Antibody substitutions against a Roseobacteraceae carrier domain-containing protein

A helical tyrosine, set among acidic side chains and a neighbouring loop, marked the binding site on this target, a carrier domain-containing protein from Roseobacteraceae. All structures and changes in binding described here were computed, not measured.

Target sequence: MNETQVYTKLYDVFDEFFGLEQSEVVPELTADQVDGWDSLNHIRLMLKIQSEFGVKFSSGQISSLQNVGELANILVAKT

Starting antibody Fv: VH: QVQLQESGAEVMKPGASVKISCKATGYSVSDRAMEWMKQRPGGGLEYIGEIRLRRGSIYYNEKFKGKATFTADTSSNTAYMQLSSLTSEDSAVYYCARWEKQEQYWGQGTTLTVSS VL: DIELTQSPATLSVTPGDSVSLSCRASQSVYFHLHWYQQKSHEPPRLLIKYAETRASGIPSRFSGSGSGTDFTLSINSVETEDFGMYFCGQNYGRSVTFGGGTKLEIK

A model of the two together, with the target as the first chain:
């Protein structure tokens, strides 16, 4: 998938989990900017993304993710 | 199918207030943000702001704070924008719009004419 | 505010010509840049979403490219129905702004 296709799928996931509008899902977006994006929901989010994209993340990738841009880069590489 | 139906054209005097409606069909007004735009003669588009019923929040472009007020009524599936203290600078076409499944839908526009 | 500057202001072309319209942002909007067509007395119509993806029902002669600050809308072999106004718009973060528009007119 290219980057735009990845973000298009991420918009639905972030809306479902956090109620975000598409305009809010930008590469610089971090967990501490989003109400409800705590460590439990981070794990749930990453599992949902694995299912939606058909990918697997390492535990290092899950724990070290700093923003949505890094997530999108990983997803482009794995798809 | 998503449709946004706006209220009819308005002719108002300076100093009055007007309330423009945007009725949604196909989707709930509470599911996504409803955006409002202004287009003056000559074609320029300006973002007025949005109401986000799902998050219980309202955002106004700084230029429109004190001018525009957003509300919504979930029972009628209708969003509203009130414009206060009208001047000739408020004469424009006003649109409601929303993003749904990465497509953007626009109302047909409401023409407001403010004349003395 | 993120300013969007469109150029040229007017393009005069013959049907069958291919054209490119420019939109430049004052700071990066990544790919949160959309292109709209507007004909007289109609609302804007979404043509290209997220810099390069055609909206539903848009003919393949329309394409978009760019990211960050420089964006292009291309129309391959202009048809008579394509004449009208073209706007870029961005919604990066909590900012929403539009360009001043490019008028595509018959030569």
């Amino acid at each position: 998938m290219n980057e735009t296709q990845v973000y298009t799928k991420l918009y639905d996931v972030f809306d479902e989990f956090f109620g975000l509008e598409q305009s809010e899902v930008v590469p610089e977006l971090t967990a501490d900017q989003v109400d409800g994006w705590d460590s439990l929901n981070h794990i749930r989010l990453m599992l949902k993304i694995q299912s939606e994209f058909g990918v697997k993340f390492s535990s290092g990738q899950i724990s070290s993710l700093q923003n949505v841009g890094e997530l999108a880069n990983i997803l482009v590489a794995k798809t | 199918q998503v449709q946004l139906q706006e209220s009819g054209a308005e002719v108002m005097k300076p100093g009055a207030s007007v309330k423009i409606s945007c009725k949604a069909t196909g989707y709930s007004v509470s599911d996504r943000a409803m955006e409002w735009m202004k287009q003056r003669p000559g074609g320029g588009l300006e973002y007025i702001g949005e109401i986000r019923l799902r998050r219980g929040s309202i955002y106004y472009n700084e230029k429109f704070k004190g001018k525009a007020t957003f509300t919504a009524d979930t029972s009628s599936n209708t969003a509203y924008m009130q414009l206060s203290s009208l001047t000739s600078e408020d004469s424009a076409v006003y649109y409601c719009a929303r993003w749904e499944k990465q497509e953007q839908y626009w109302g047909q526009g409401t023409t407001l004419t403010v004349s003395s | 505010d993120i300013e969007l500057t469109q150029s040229p202001a007017t393009l005069s072309v013959t049907p069958g010509d291919s054209v490119s319209l420019s939109c430049r942002a004052s700071q990066s909007v990544y790919f949160h840049l959309h292109w709209y067509q507007q004909k007289s007395h109609e609302p804007p119509r979404l043509l290209i979403k997220y810099a390069e993806t055609r909206a539903s029902g848009i003919p393949s002669r329309f394409s978009g490219s760019g990211s960050g600050t420089d964006f292009t809308l291309s129309i391959n072999s202009v048809e008579t129905e394509d004449f009208g106004m073209y706007f870029c718009g961005q919604n990066y973060g909590r900012s929403v702004t539009f360009g001043g528009g490019t008028k595509l007119e018959i030569k």

Numbering is sequential along each chain, and residues without a heavy-chain or light-chain label belong to the target. Each candidate was built from and compared with the template, the best design so far.

The first candidate combined heavy-chain Arg52→Asn and Gly56→Asn. The arginine had rested against Glu21, while the glycine had no steady partner. The pair was predicted to stabilize the complex and was kept. Heavy-chain Asn52 hydrogen-bonded to Glu21 and heavy-chain Arg54 reached Gly19, while heavy-chain Asn56 stayed unengaged. The shorter amide may have suited Glu21 better.

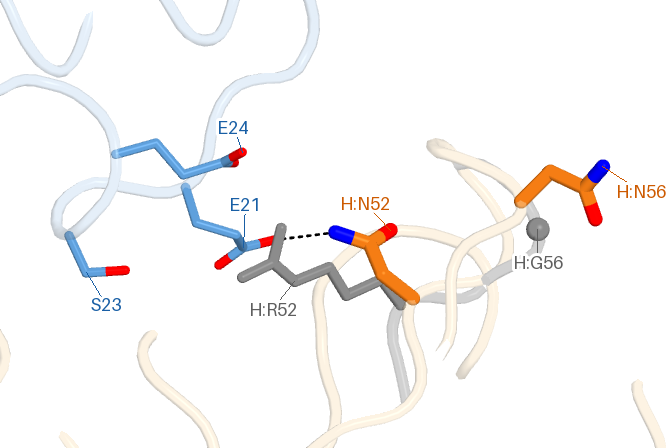
Heavy-chain Arg52→Asn and Gly56→Asn, with old side chains gray, new ones orange, and target Glu21, Ser23 and Glu24 blue. Throughout, dashed lines are the polar contacts of just the one model drawn; only those that persist from model to model count as bonds in the text.

Heavy-chain Arg55→Leu replaced a salt-bridge partner of Glu24, and light-chain Tyr50→Thr a ring touching Tyr11 and Gln22. Predicted binding was far weaker. No reliable pose emerged, possibly because both charge pairing and aromatic packing were removed.

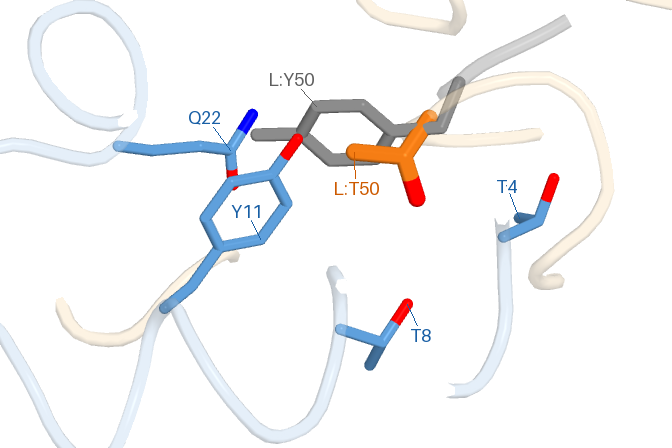
Light-chain Tyr50→Thr beside Thr4, Tyr11 and Gln22.

Light-chain Phe31→Leu, Glu52→Asp, Gly93→Ala and Arg94→Ile came together. The phenylalanine had touched Glu3 and Tyr7, the glutamate grazed Thr4, the glycine's backbone bonded to Ser23, and the arginine paired with Glu24. The set was predicted to destabilize the complex greatly. Its placement was too uncertain to reveal a cause.

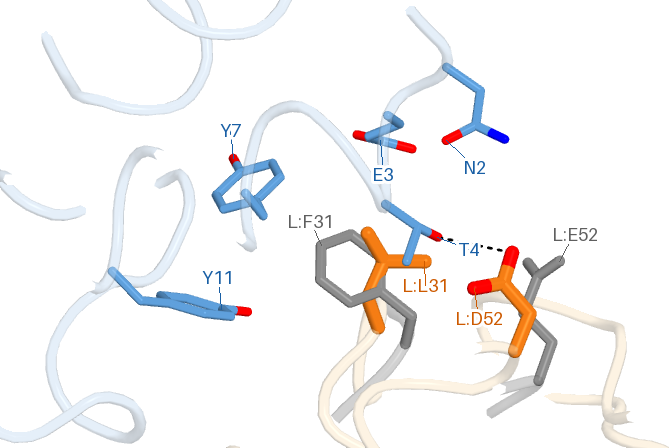
Light-chain Phe31→Leu and Glu52→Asp near Glu3, Thr4 and Tyr7.

Heavy-chain Arg55→Tyr and Gln102→Arg changed the partner of Glu24 and a glutamine that touched Tyr11 and Gln22 and hydrogen-bonded to Asp12. This candidate was predicted to bind far more weakly. It could not be placed reliably, perhaps partly because tyrosine cannot supply a salt bridge.

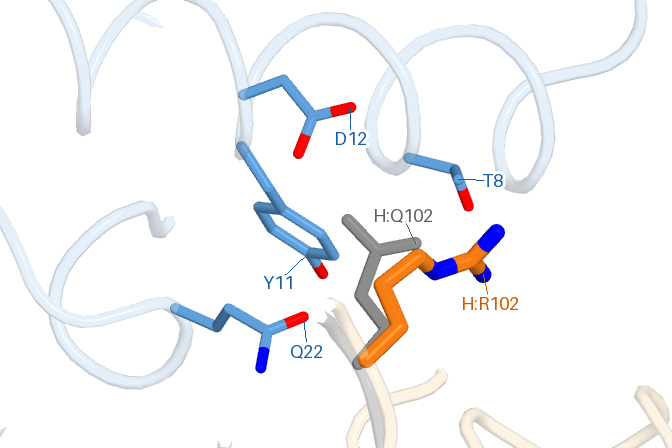
Heavy-chain Gln102→Arg, laid onto the template's pose, with Tyr11, Asp12 and Gln22.

Heavy-chain Gln102→Leu altered the same glutamine, alongside light-chain His32→Phe at a contact with Tyr11. Predicted binding was essentially unchanged, so the template stayed. The leucine lay against Thr8 and Tyr11, the phenylalanine met Val25 and Val26, and heavy-chain Lys101 paired with Asp15. These gains may have offset the lost Asp12 bond.

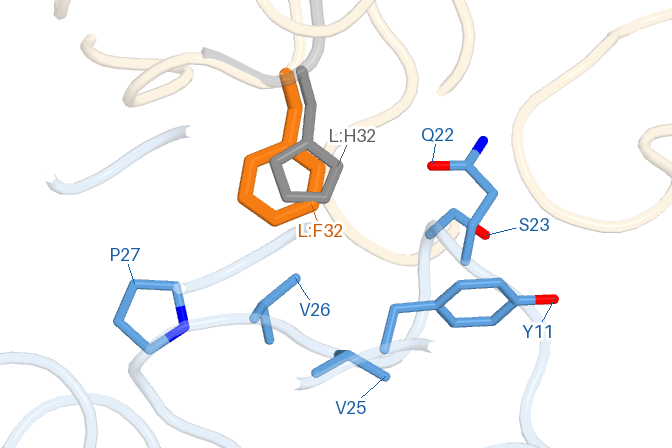
Light-chain His32→Phe with Tyr11, Val25 and Val26.

Next, heavy-chain Gln102→His accompanied light-chain Phe31→Val, Glu52→Asp and Arg94→Gly, at contacts with Asp12, Glu3 and Tyr7, Thr4, and Glu24, respectively. Predicted to bind more tightly, this became the template. The histidine kept the Asp12 hydrogen bond and packed against Thr8, Tyr11 and Asp12. The valine added contact with Thr4, the aspartate hydrogen-bonded to it, and the glycine only brushed Ser23. A closer fit along the helix probably outweighed the lost salt bridge.

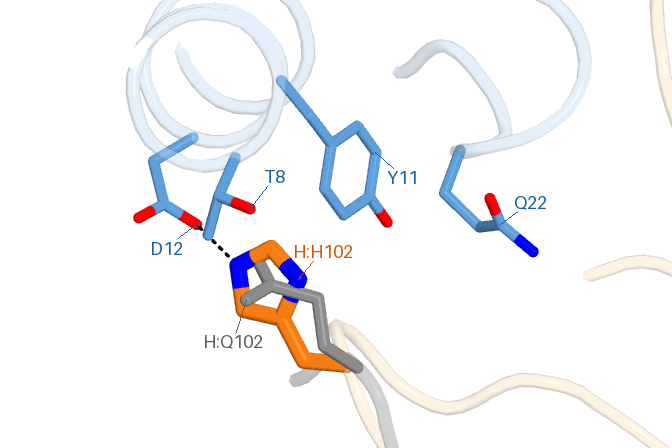
Heavy-chain Gln102→His beside Thr8, Tyr11 and Asp12.

Heavy-chain Asn52→Asp was tried with light-chain Tyr30→Phe, Asp52→Val and Gly94→Asn. In that order, the old residues had grazed Glu21, touched Pro27, bonded to Thr4 and brushed Ser23. The substitutions were predicted to destabilize the complex severely. The new aspartate put negative charge beside Glu21, and the valine could not hydrogen-bond to Thr4. Both likely hurt, despite the phenylalanine's added contacts with Glu3 and Tyr7.

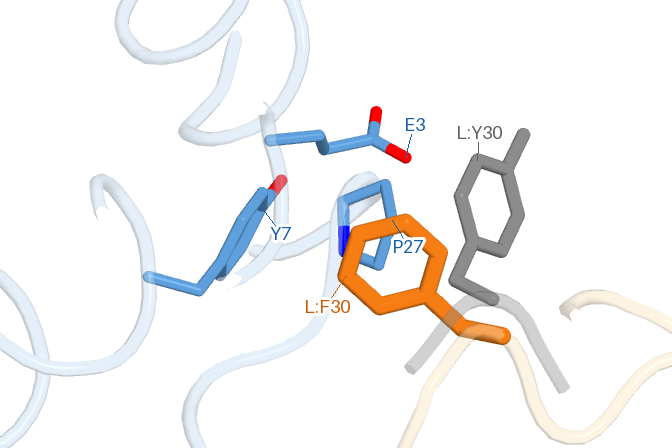
Light-chain Tyr30→Phe with Glu3, Tyr7 and Pro27.

Light-chain Val31→Tyr and Tyr50→Leu replaced a valine touching Glu3, Thr4 and Tyr7 and a tyrosine touching Thr4 and Gln22. Weaker binding was predicted. The new tyrosine retained only Tyr7, and the leucine scarcely reached the target, suggesting looser packing.

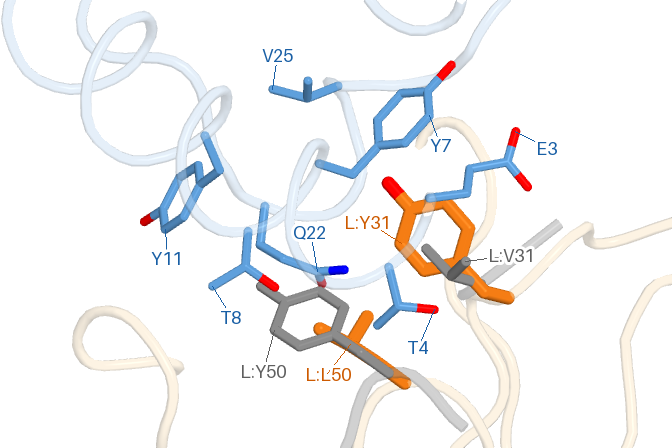
Light-chain Val31→Tyr and Tyr50→Leu near Thr4, Tyr7 and Gln22.

Light-chain Tyr30→Ser and His32→Leu followed. The tyrosine had rested on Pro27, while the histidine touched Val26 and bonded to the backbone of Gln22 and Val25. This candidate was predicted to bind far more tightly and became the template. The serine kept Pro27, the leucine settled against Tyr11, Gln22 and Ser23, and heavy-chain Arg54 gained bonds to Gly19 and Glu21. Nonpolar packing beside Tyr11 plausibly helped, though neither substitution was tested alone.

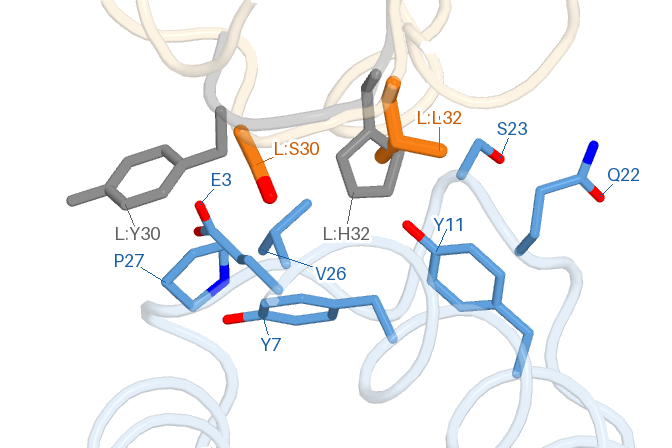
Light-chain Tyr30→Ser and His32→Leu with Tyr11, Gln22, Ser23 and Pro27.

Heavy-chain Asn52→Ser changed a hydrogen-bond partner of Glu21, and light-chain Tyr92→Ile a residue that covered Val26 and Pro27 and bonded to Glu28. Together they were predicted to destabilize the complex greatly. The serine made no steady contact, the isoleucine kept only Val26, and light-chain Leu32 shifted off Tyr11. The losses probably compounded.

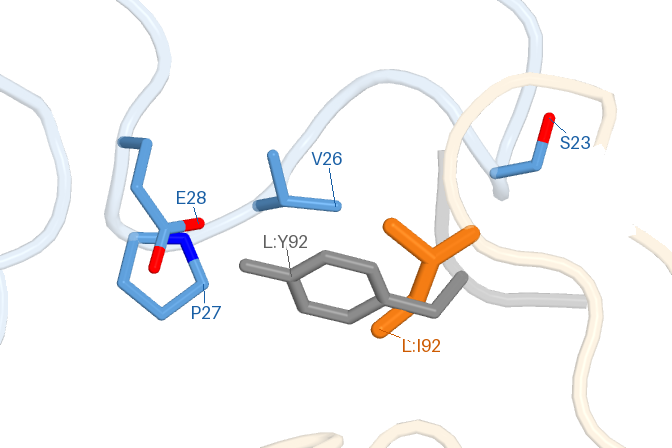
Light-chain Tyr92→Ile beside Val26, Pro27 and Glu28.

Heavy-chain Ala33→Arg and Arg54→Lys were joined by light-chain Asp52→Glu and Tyr92→Leu. The alanine's backbone had bonded to Glu21, and the arginine to Asp15, Gly19 and Glu21; the aspartate had touched Asn2 and Thr4, and the tyrosine Val26 through Glu28. Predicted stability hardly moved, and the template was retained. The new arginine formed salt bridges with Glu21 and Glu24, perhaps compensating as the lysine kept only Gly19 and the leucine only Val26. The glutamate preserved the aspartate's contacts.

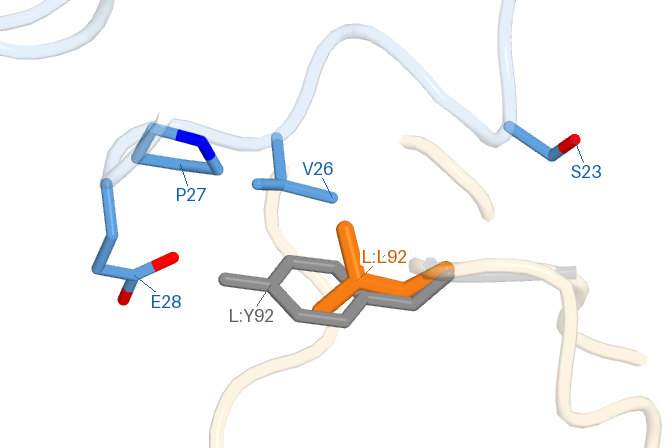
Light-chain Tyr92→Leu near Val26, Pro27 and Glu28.

Heavy-chain His102→Gln and light-chain Leu32→His restored starting residues at two Tyr11 contacts, the former also touching Thr8 and Asp12, the latter Gln22 and Ser23. The result was predicted to bind much more weakly. Both residues still met Tyr11 and even added hydrogen bonds, so contacts alone did not explain the drop. The cost of burying polar groups may have contributed.

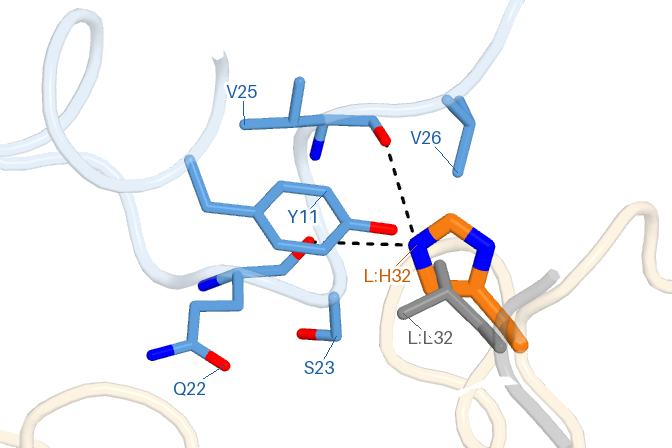
Light-chain Leu32→His with Tyr11, Gln22 and Val25.

Heavy-chain Arg55→Gln, at the Glu24 salt bridge, came with light-chain Tyr92→Arg, Gly93→Thr and Gly94→Gln, in a stretch touching Ser23 and Val26 through Glu28. A large destabilization was predicted. There was no dependable pose to inspect, but losing the bridge and crowding the glycine positions were plausible causes.

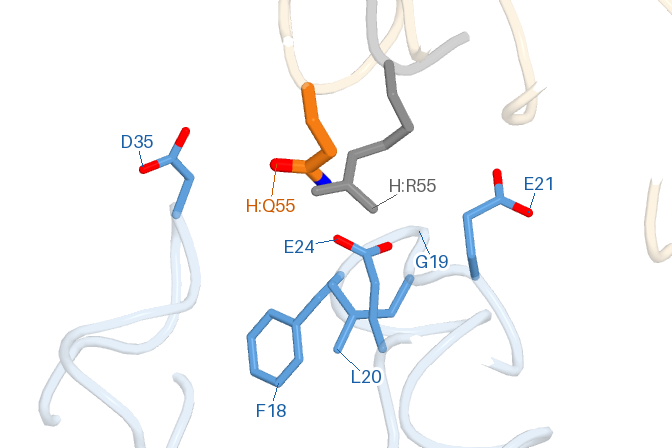
Heavy-chain Arg55→Gln near Glu21 and Glu24.

Light-chain Leu32→Pro and Asn91→Tyr altered two neighbours of Ser23, the leucine also touching Tyr11 and Gln22. This candidate was predicted to bind far more weakly. The proline only skimmed Tyr11 and Gln22, the tyrosine met Gln22, and light-chain Tyr50 lost contacts with Thr4 and Gln22. Proline's rigidity or tyrosine's bulk may have upset the fit.

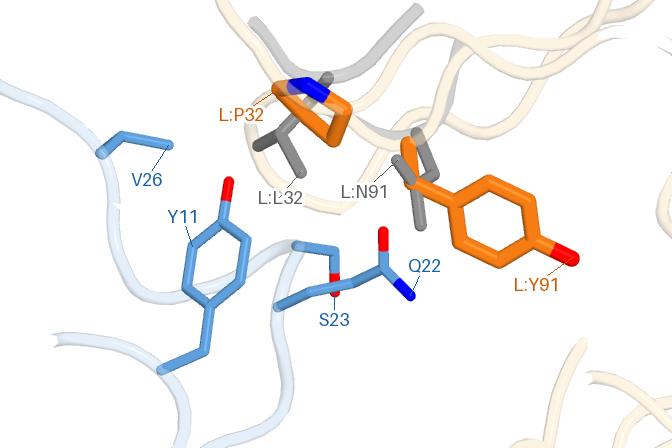
Light-chain Leu32→Pro and Asn91→Tyr beside Tyr11, Gln22 and Ser23.

Heavy-chain Arg54→Asn and light-chain Tyr92→Leu replaced the arginine bonded to Asp15, Gly19 and Glu21 and the tyrosine spanning Val26 through Glu28. They were predicted to destabilize the complex. The asparagine merely grazed Gly19 and the leucine held only Val26, apparently with no new salt bridges to compensate.

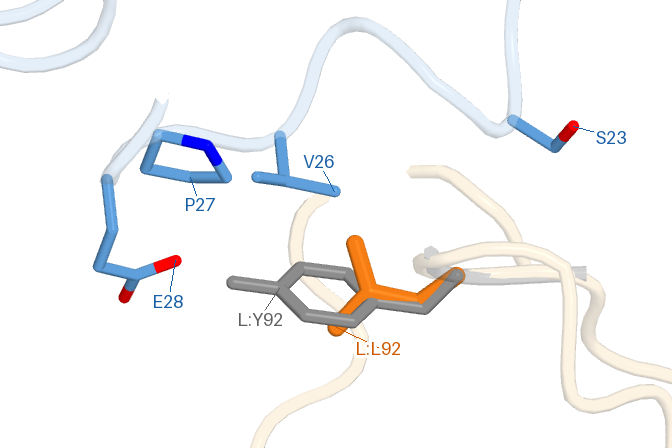
Light-chain Tyr92→Leu with Ser23, Val26, Pro27 and Glu28.

The best design was the ninth candidate, predicted to bind far more tightly than the start. It carried heavy-chain Arg52→Asn, Gly56→Asn and Gln102→His, with light-chain Tyr30→Ser, Phe31→Val, His32→Leu, Glu52→Asp and Arg94→Gly.

Final sequence: VH: QVQLQESGAEVMKPGASVKISCKATGYSVSDRAMEWMKQRPGGGLEYIGEINLRRNSIYYNEKFKGKATFTADTSSNTAYMQLSSLTSEDSAVYYCARWEKHEQYWGQGTTLTVSS VL: DIELTQSPATLSVTPGDSVSLSCRASQSVSVLLHWYQQKSHEPPRLLIKYADTRASGIPSRFSGSGSGTDFTLSINSVETEDFGMYFCGQNYGGSVTFGGGTKLEIK

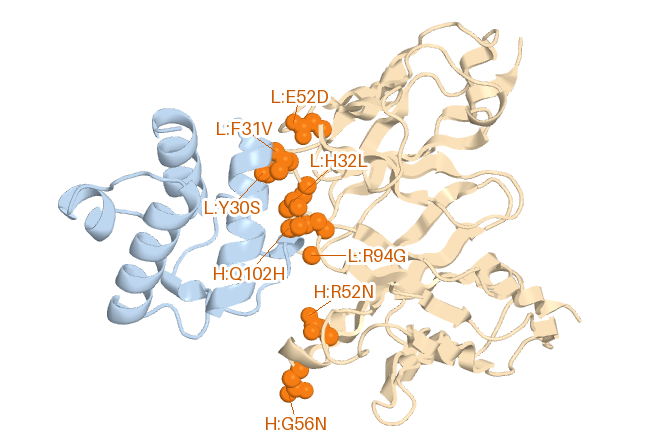
The whole final complex, with the target pale blue, the antibody pale orange, and side chains changed from the start as orange spheres.

The predictions favored positive charges and hydrogen-bond donors facing the target's acids: heavy-chain Arg32 and Arg54 at Asp15 and Glu21, heavy-chain Arg55 at Glu24, heavy-chain Asn52 at Glu21, and heavy-chain His102 at Asp12. They also favored close packing, from light-chain Leu32 and Tyr50 around Tyr11 and Gln22, compact light-chain Val31 and Asp52 at Thr4, and light-chain Tyr92 across Val26 through Glu28, with light-chain Gly93 bonding to the Ser23 backbone.

Because substitutions always came in groups, individual preferences remained inferences. The predictions argued against removing heavy-chain Arg55, placing an acid beside Glu21, putting proline at light-chain position 32, or giving up the rings of light-chain Tyr50 and Tyr92 without compensating contacts.